Client: The target is a PKD domain-containing protein from Actinomycetes, possibly just one domain of it. What site does this 76-residue minibinder cover?

Target: MTREDFASMPVMPLVASAGPPEGWLPAHMVNVLYAESEPQTMDMTLLDTPVQVRATPVLYDWDLGDGNTISTTDPGEPYPSEAVSSTYRYEGWYDVTLTTTFSGQFSVAGGPWQDIDGTIEVTSEPIPIYSKSLESRLVNPDVPVDEDEDPWVPERTAETEGRKDPDATHREV

Starting binder: GKLKVRFWILTLYGYHPLRIPLDDLNISSDEILDVEQKVKDGDGNEVTLKVKVKRLSDHKVRIYLEDTDKYFEFDI

Predicted structure:
């Protein structure tokens, strides 16, 4: 099986997670990143012979939407793990994307697994996340607290897009 | 009403505001304040968030998330 054959296989993007389930986080506070890491096995027939192809994640490249990027072999874990994590500097909407590099193996008619030369990259759908600037630690006792009535996440518009981080870096974790 | 200090802490259910009366933080460095606060999980069910608060100095507290080794430090 050639690199070109592997590159044409319908490898699905990994399901990736960024930030808390509500889709927002305070600016400057931890944003946890993690993804599925299970290999994908696909069945096909080549010249009337059954072939299995297995795509195995080997590298995770996160684009945080603000100019910061992370490259790692660690798929991450949900909180309380912070093994793969980031922070946002500014208030606004950002898109987190995951590009996963897969290596491949194939098995002919149930025979032994053989390595495929080359790799493929598959990029996830963007994960929208809102970085919220939170200002005061003191709470005015004369103002009722009703967090359910205030929109936590504004509508995404040109005015609510997050700024790029001028100090953005690439990190290998 | 008495002034409260709001701390944002990360839980299994996201970031939640923990609100502690300022007077309750007036503890010595060898004391621990136990705080419980009801929050919602990802399915909307009510759960109890439990933390322990330790005053590190006149200007700093540490908040331990119960059931983990995680803690958060805040200036006050």
């Amino acid at each position: 099986m050639t690199r070109e054959d592997f590159a044409s296989m319908p490898v699905m993007p990994l399901v990736a997670s960024a930030g808390p389930p509500e889709g927002w986080l305070p600016a400057h506070m931890v944003n946890v990143l993690y993804a599925e890491s299970e290999p994908q096995t696909m069945d096909m027939t080549l010249l009337d012979t059954p072939v299995q192809v297995r795509a195995t994640p080997v590298l995770y490249d996160w684009d945080l939407g603000d100019g910061n990027t992370i490259s790692t072999t660690d798929p991450g874990e949900p909180y309380p793990s912070e093994a793969v994590s980031s922070t946002y500097r500014y208030e606004g909407w950002y898109d987190v994307t995951l590009t996963t590099t897969f290596s491949g193996q194939f098995s002919v008619a149930g025979g032994p697994w053989q390595d495929i030369d080359g790799t493929i990259e598959v990029t996830s759908e963007p994960i929208p996340i809102y970085s919220k600037s939170l200002e005061s630690r003191l709470v005015n006792p004369d103002v009722p607290v009703d967090e359910d009535e205030d929109p936590w996440v504004p509508e995404r518009t040109a005015e609510t897009e997050g700024r790029k981080d001028p100090d953005a870096t690439h990190r290998e974790v | 009403g008495k002034l409260k200090v709001r701390f944002w802490i990360l839980t299994l259910y996201g970031y939640h505001p923990l609100r502690i009366p300022l007077d309750d933080l007036n503890i010595s460095s060898d004391e621990i304040l136990d705080v419980e606060q009801k929050v919602k999980d990802g399915d909307g069910n009510e759960v109890t968030l439990k933390v322990k608060v330790k005053r590190l100095s006149d200007h700093k507290v540490r908040i331990y998330l119960e059931d983990t080794d995680k803690y958060f430090e805040f200036d006050i």

Consultant: The binder's first strand pairs, backbone to backbone, with target Arg137 and Val139. Binder Trp8 and Tyr15 meet a largely hydrophobic patch around target Trp24, while binder Leu10, Leu12 and Lys70 gather at target Tyr79. All structures and outcomes here are computed, with no experimental confirmation.

Client: What does p.Arg19Tyr + p.Asp43Asn + p.His59Arg do to the binder?

Consultant: Predicted affinity is essentially unchanged, so the start remains the parent, the best design so far. On the second strand, Tyr19 trades arginine's salt bridge with target Glu147 for packing against target Val139, perhaps an even exchange. Both loop mutations lack lasting target contacts.

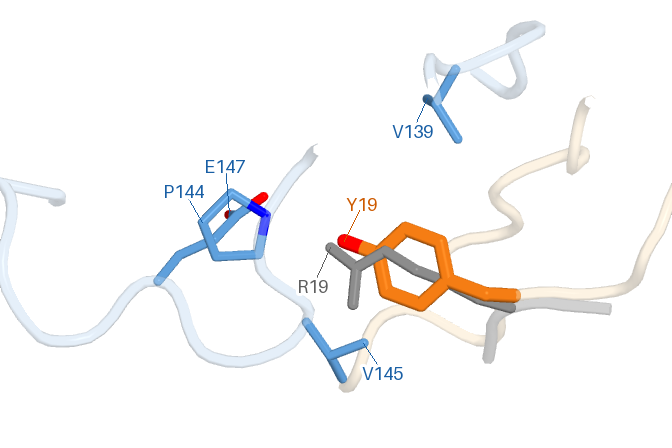
The p.Arg19Tyr site, old side chain gray and new orange, with target Val139, Val145 and Glu147 in blue. Throughout, dashed lines are the polar contacts of just the one model drawn; a bond that most other predictions lack is treated as absent in the text.

Client: And p.Leu10Val + p.Asp75Tyr?

Consultant: Predicted binding is weaker, and the parent stays. Leu10 rests against target Tyr79 and hydrogen-bonds to it through the backbone, whereas Asp75 has no regular partner on the target. The variant cannot be placed reliably, leaving the cause uncertain.

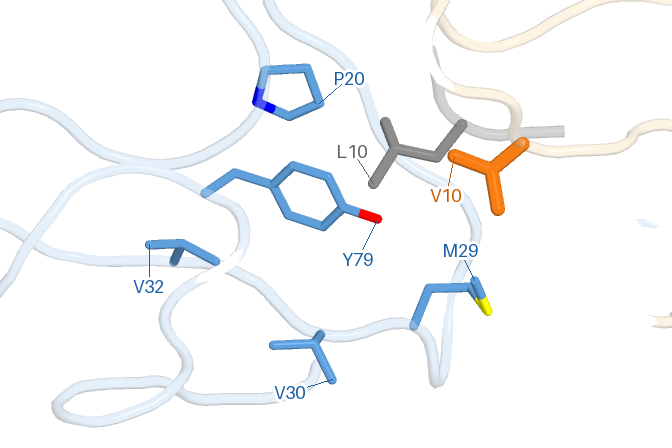
The p.Leu10Val site with target Pro20, Val32 and Tyr79.

Client: What about p.Val5Trp + p.Leu10Arg?

Consultant: Predicted affinity rises, making this the parent. In the first strand, Trp5 lies against target Arg137 and Leu138, which valine only grazes. Arg10 keeps the contacts with target Tyr79 and also reaches target Pro20. Larger side chains plausibly cover more surface, though neither mutation can be credited separately.

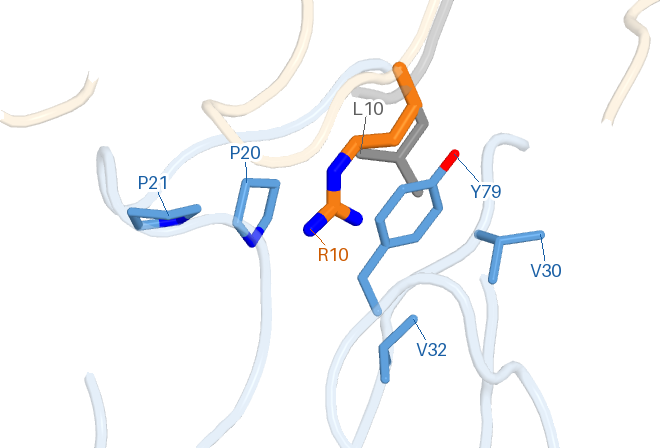
The p.Leu10Arg site with target Pro20, Pro21 and Tyr79.

Client: How does p.Gly42Tyr fare?

Consultant: Computed binding goes up sharply, and the mutation is carried forward. This binder loop position, previously without a stable contact, now sits against target Pro21 and Glu22. Aromatic rings pack well on proline, which probably explains the gain.

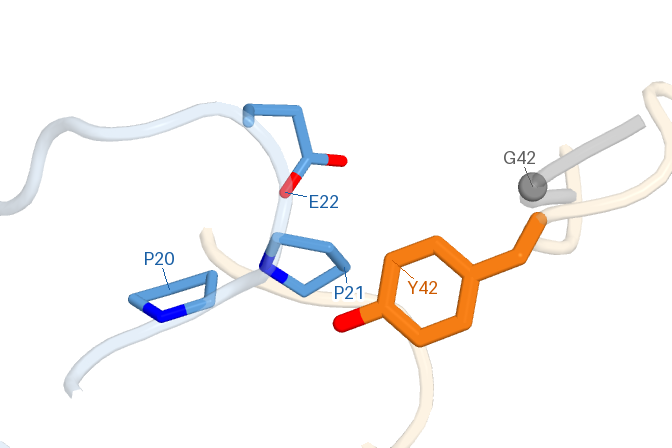
The p.Gly42Tyr site with target Pro20, Pro21 and Glu22.

Client: What comes of p.Lys4Gly + p.Arg10His + p.Phe72Ile?

Consultant: The predicted effect is strongly negative, so the parent stands. Gly4 still pairs with target Val139, and His10 still meets target Tyr79, but Ile72 scarcely reaches target Met29, where phenylalanine packs. Binder Leu3 and Trp8 also lose contacts. A more flexible first strand and thinner packing may both contribute.

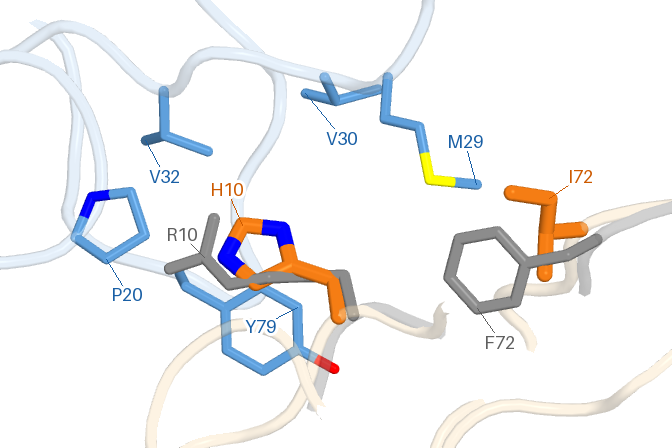
The p.Arg10His + p.Phe72Ile sites with target Pro20, Met29 and Tyr79.

Client: And p.Leu12Met + p.Leu22Val?

Consultant: Predicted affinity falls steeply, and both loop mutations are dropped. Met12 adds target Tyr79 to leucine's contact with Pro80, while residue 22 only brushes target Leu138 either way. Binder Leu3 loses that same leucine, but the contacts hardly explain so large a fall.

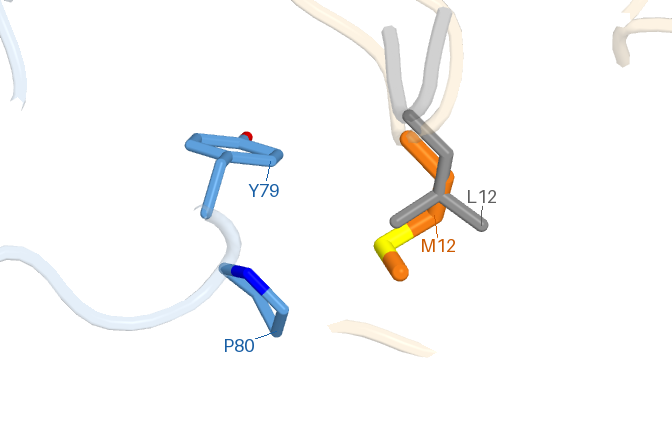
The p.Leu12Met site with target Tyr79 and Pro80.

Client: What happens with p.Tyr15Lys + p.Leu22Val?

Consultant: Predicted binding is far weaker, and the parent is kept. On the second strand, Tyr15 nestles among target Pro20, Trp24, Leu25, Pro26 and Met29 and hydrogen-bonds to the Val30 backbone. A charged lysine probably suits that patch poorly. However, the variant has no dependable modelled position, and p.Leu22Val also features in the previous round's fall.

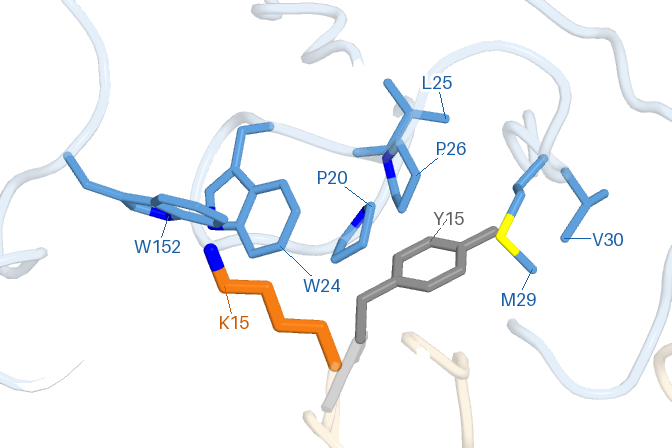
The p.Tyr15Lys variant laid onto the earlier design's pose, with target Trp24, Pro26 and Val30.

Client: How about p.Lys2Phe + p.Lys4Val + p.Trp8Tyr?

Consultant: Computed binding holds about level, so nothing is adopted. Residue 2 stays peripheral. Val4 preserves the strand pairing and adds packing against target Pro141, while Tyr8 keeps target Leu134 but loses Trp24 and Trp152. Gain and loss may cancel.

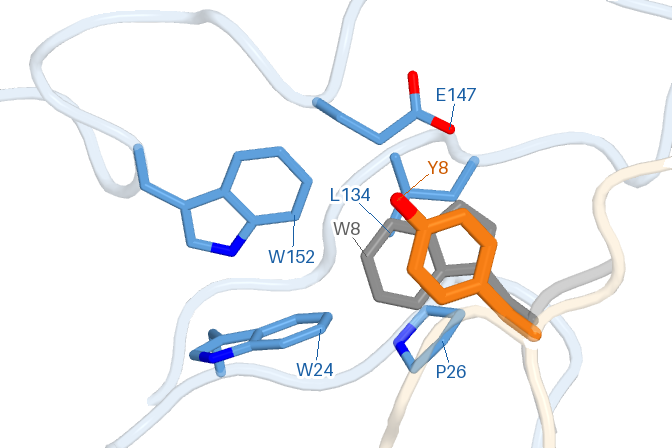
The p.Trp8Tyr site with target Trp24, Leu134 and Trp152.

Client: What does p.Tyr15Leu do?

Consultant: It is expected to reduce affinity, so Tyr15 stays. Leucine retains target Pro20, Trp24 and Pro26 and picks up Glu22, but gives up Leu25, Met29 and the hydrogen bond to Val30. Hydrophobicity alone seems insufficient without tyrosine's reach and hydroxyl.

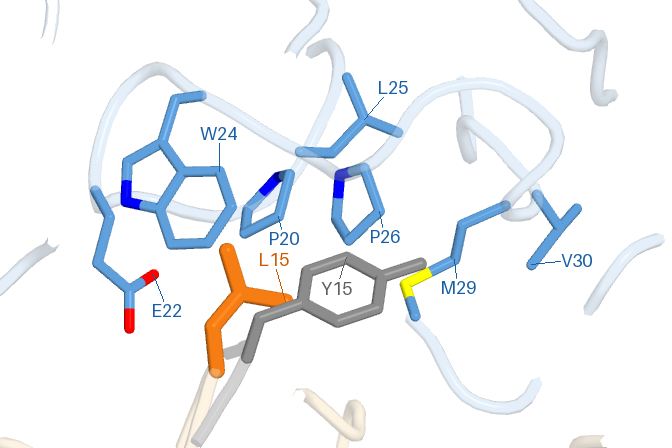
The p.Tyr15Leu site with target Glu22, Trp24, Met29 and Val30.

Client: And p.Arg6Asp + p.Phe7His + p.Lys70Phe?

Consultant: Computed binding goes down drastically, and the set is discarded. In the parent, Arg6 forms a salt bridge with target Asp146, Phe7 leans on target Ser136, and sixth-strand Lys70 pairs with target Glu82. Removing both positive charges near acidic partners could be costly, but no trustworthy arrangement emerges to show it.

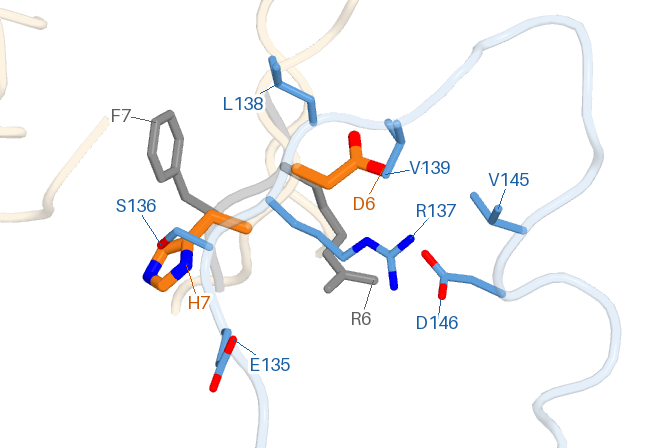
The p.Arg6Asp + p.Phe7His sites, with the variant laid onto the earlier design's pose beside target Ser136, Arg137 and Asp146.

Client: What of p.Lys2Ala + p.Thr68Tyr?

Consultant: The predicted effect is roughly neutral, leaving the parent in place. Residue 2 skims target Pro141 either way, and loop residue 68 shifts from target Pro80 to Tyr79, apparently swapping comparable contacts.

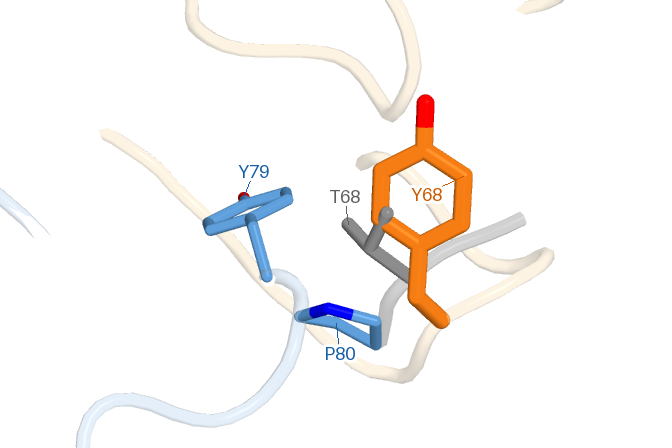
The p.Thr68Tyr site with target Tyr79 and Pro80.

Client: How does the round with p.Arg19Tyr + p.Asp67Gln + p.Phe74Asn go?

Consultant: Predicted binding is stronger, and this becomes the parent. Tyr19 packs against target Val139, replacing an arginine that only grazes target Val145. Unlike in the first round, it has no salt bridge to forfeit. On the sixth strand, Asn74 replaces packing with a hydrogen bond to target Ser136, a natural partner for an amide. Gln67 makes no persistent contact, and binder Tyr42 gains a hydrogen bond to target Glu22. Credit belongs to the set.

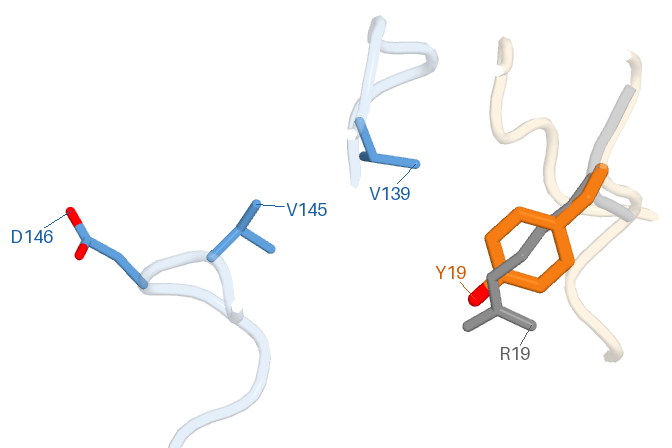
The p.Arg19Tyr site with target Val139, Val145 and Asp146.

Client: And p.Tyr15Gln?

Consultant: Predicted affinity falls, so tyrosine is retained. Glutamine touches target Pro20, Trp24 and Leu25 and hydrogen-bonds to the Trp24 backbone, but misses Pro26, Met29 and Val30. As with leucine, a substitute hydrogen bond apparently cannot make up for the ring's coverage.

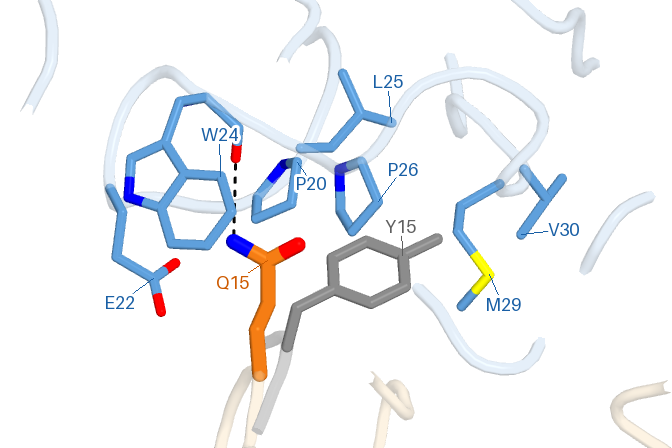
The p.Tyr15Gln site with target Trp24, Pro26, Met29 and Val30.

Client: What follows from p.Arg6Lys + p.Arg10Ile + p.Thr68Met?

Consultant: These are expected to reduce affinity greatly, and none is kept. Lys6 maintains the strand pairing but lacks arginine's salt bridge, which in this parent is with target Glu147. Ile10 exchanges target Pro20 for Met29, and Met68 keeps threonine's partners. Binder Trp8, Tyr15 and Tyr42 also lose contacts. Arginine's reach may matter at either strand position, but the effects are not separated.

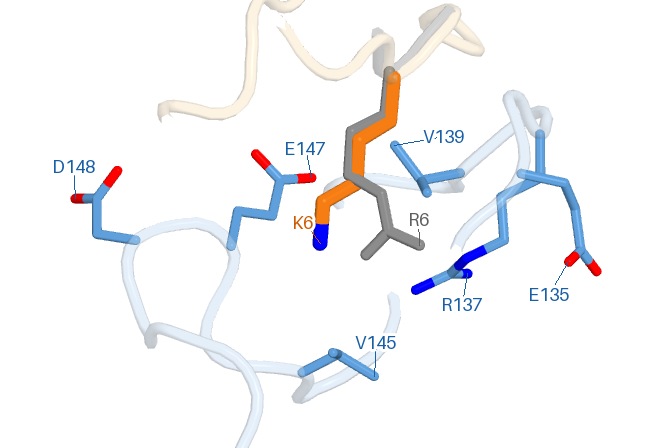
The p.Arg6Lys site with target Arg137, Val139 and Glu147.

Client: What about p.Trp8Tyr alone?

Consultant: Predicted affinity is about the same, and the parent keeps Trp8. Here tyrosine reaches target Trp24, Leu134 and Trp152 just as tryptophan does, suggesting that either aromatic ring serves.

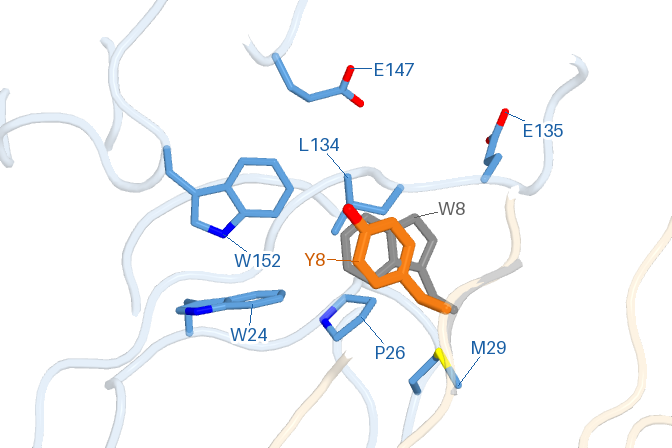
The p.Trp8Tyr site among target Trp24, Pro26, Leu134 and Trp152.

Client: Which design comes out best overall?

Consultant: The one carrying p.Val5Trp + p.Leu10Arg + p.Arg19Tyr + p.Gly42Tyr + p.Asp67Gln + p.Phe74Asn. Its predicted binding is far stronger than the start's, and its interface is modelled with confidence.

Its sequence: GKLKWRFWIRTLYGYHPLYIPLDDLNISSDEILDVEQKVKDYDGNEVTLKVKVKRLSDHKVRIYLEQTDKYFENDI

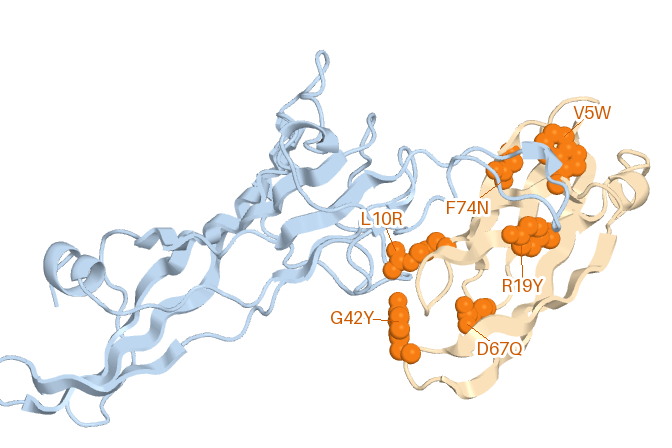
The whole final complex, target pale blue and binder pale orange, with side chains that differ from the start as orange spheres.

Client: So what does this target want from a binder?

Consultant: The predictions favor a strand whose residues 4 and 6 pair with target Val139 and Arg137, an aromatic ring at binder position 8, and tyrosine at 15 spanning the patch around target Trp24. Tyrosine at binder position 42, against target Pro21 and Glu22, is the clearest single gain. Binder Arg6 and Lys70 supply salt bridges to acidic target loops. Bulky Trp5, long Arg10, aromatic Tyr19 and polar Asn74 are favored in the binder too, though only as parts of combinations.

The predictions argue against leucine or glutamine at binder position 15. With less certainty, since these come in groups, they also disfavor lysine there, glycine at 4, valine at 22, and replacing Arg6, Arg10 or Lys70.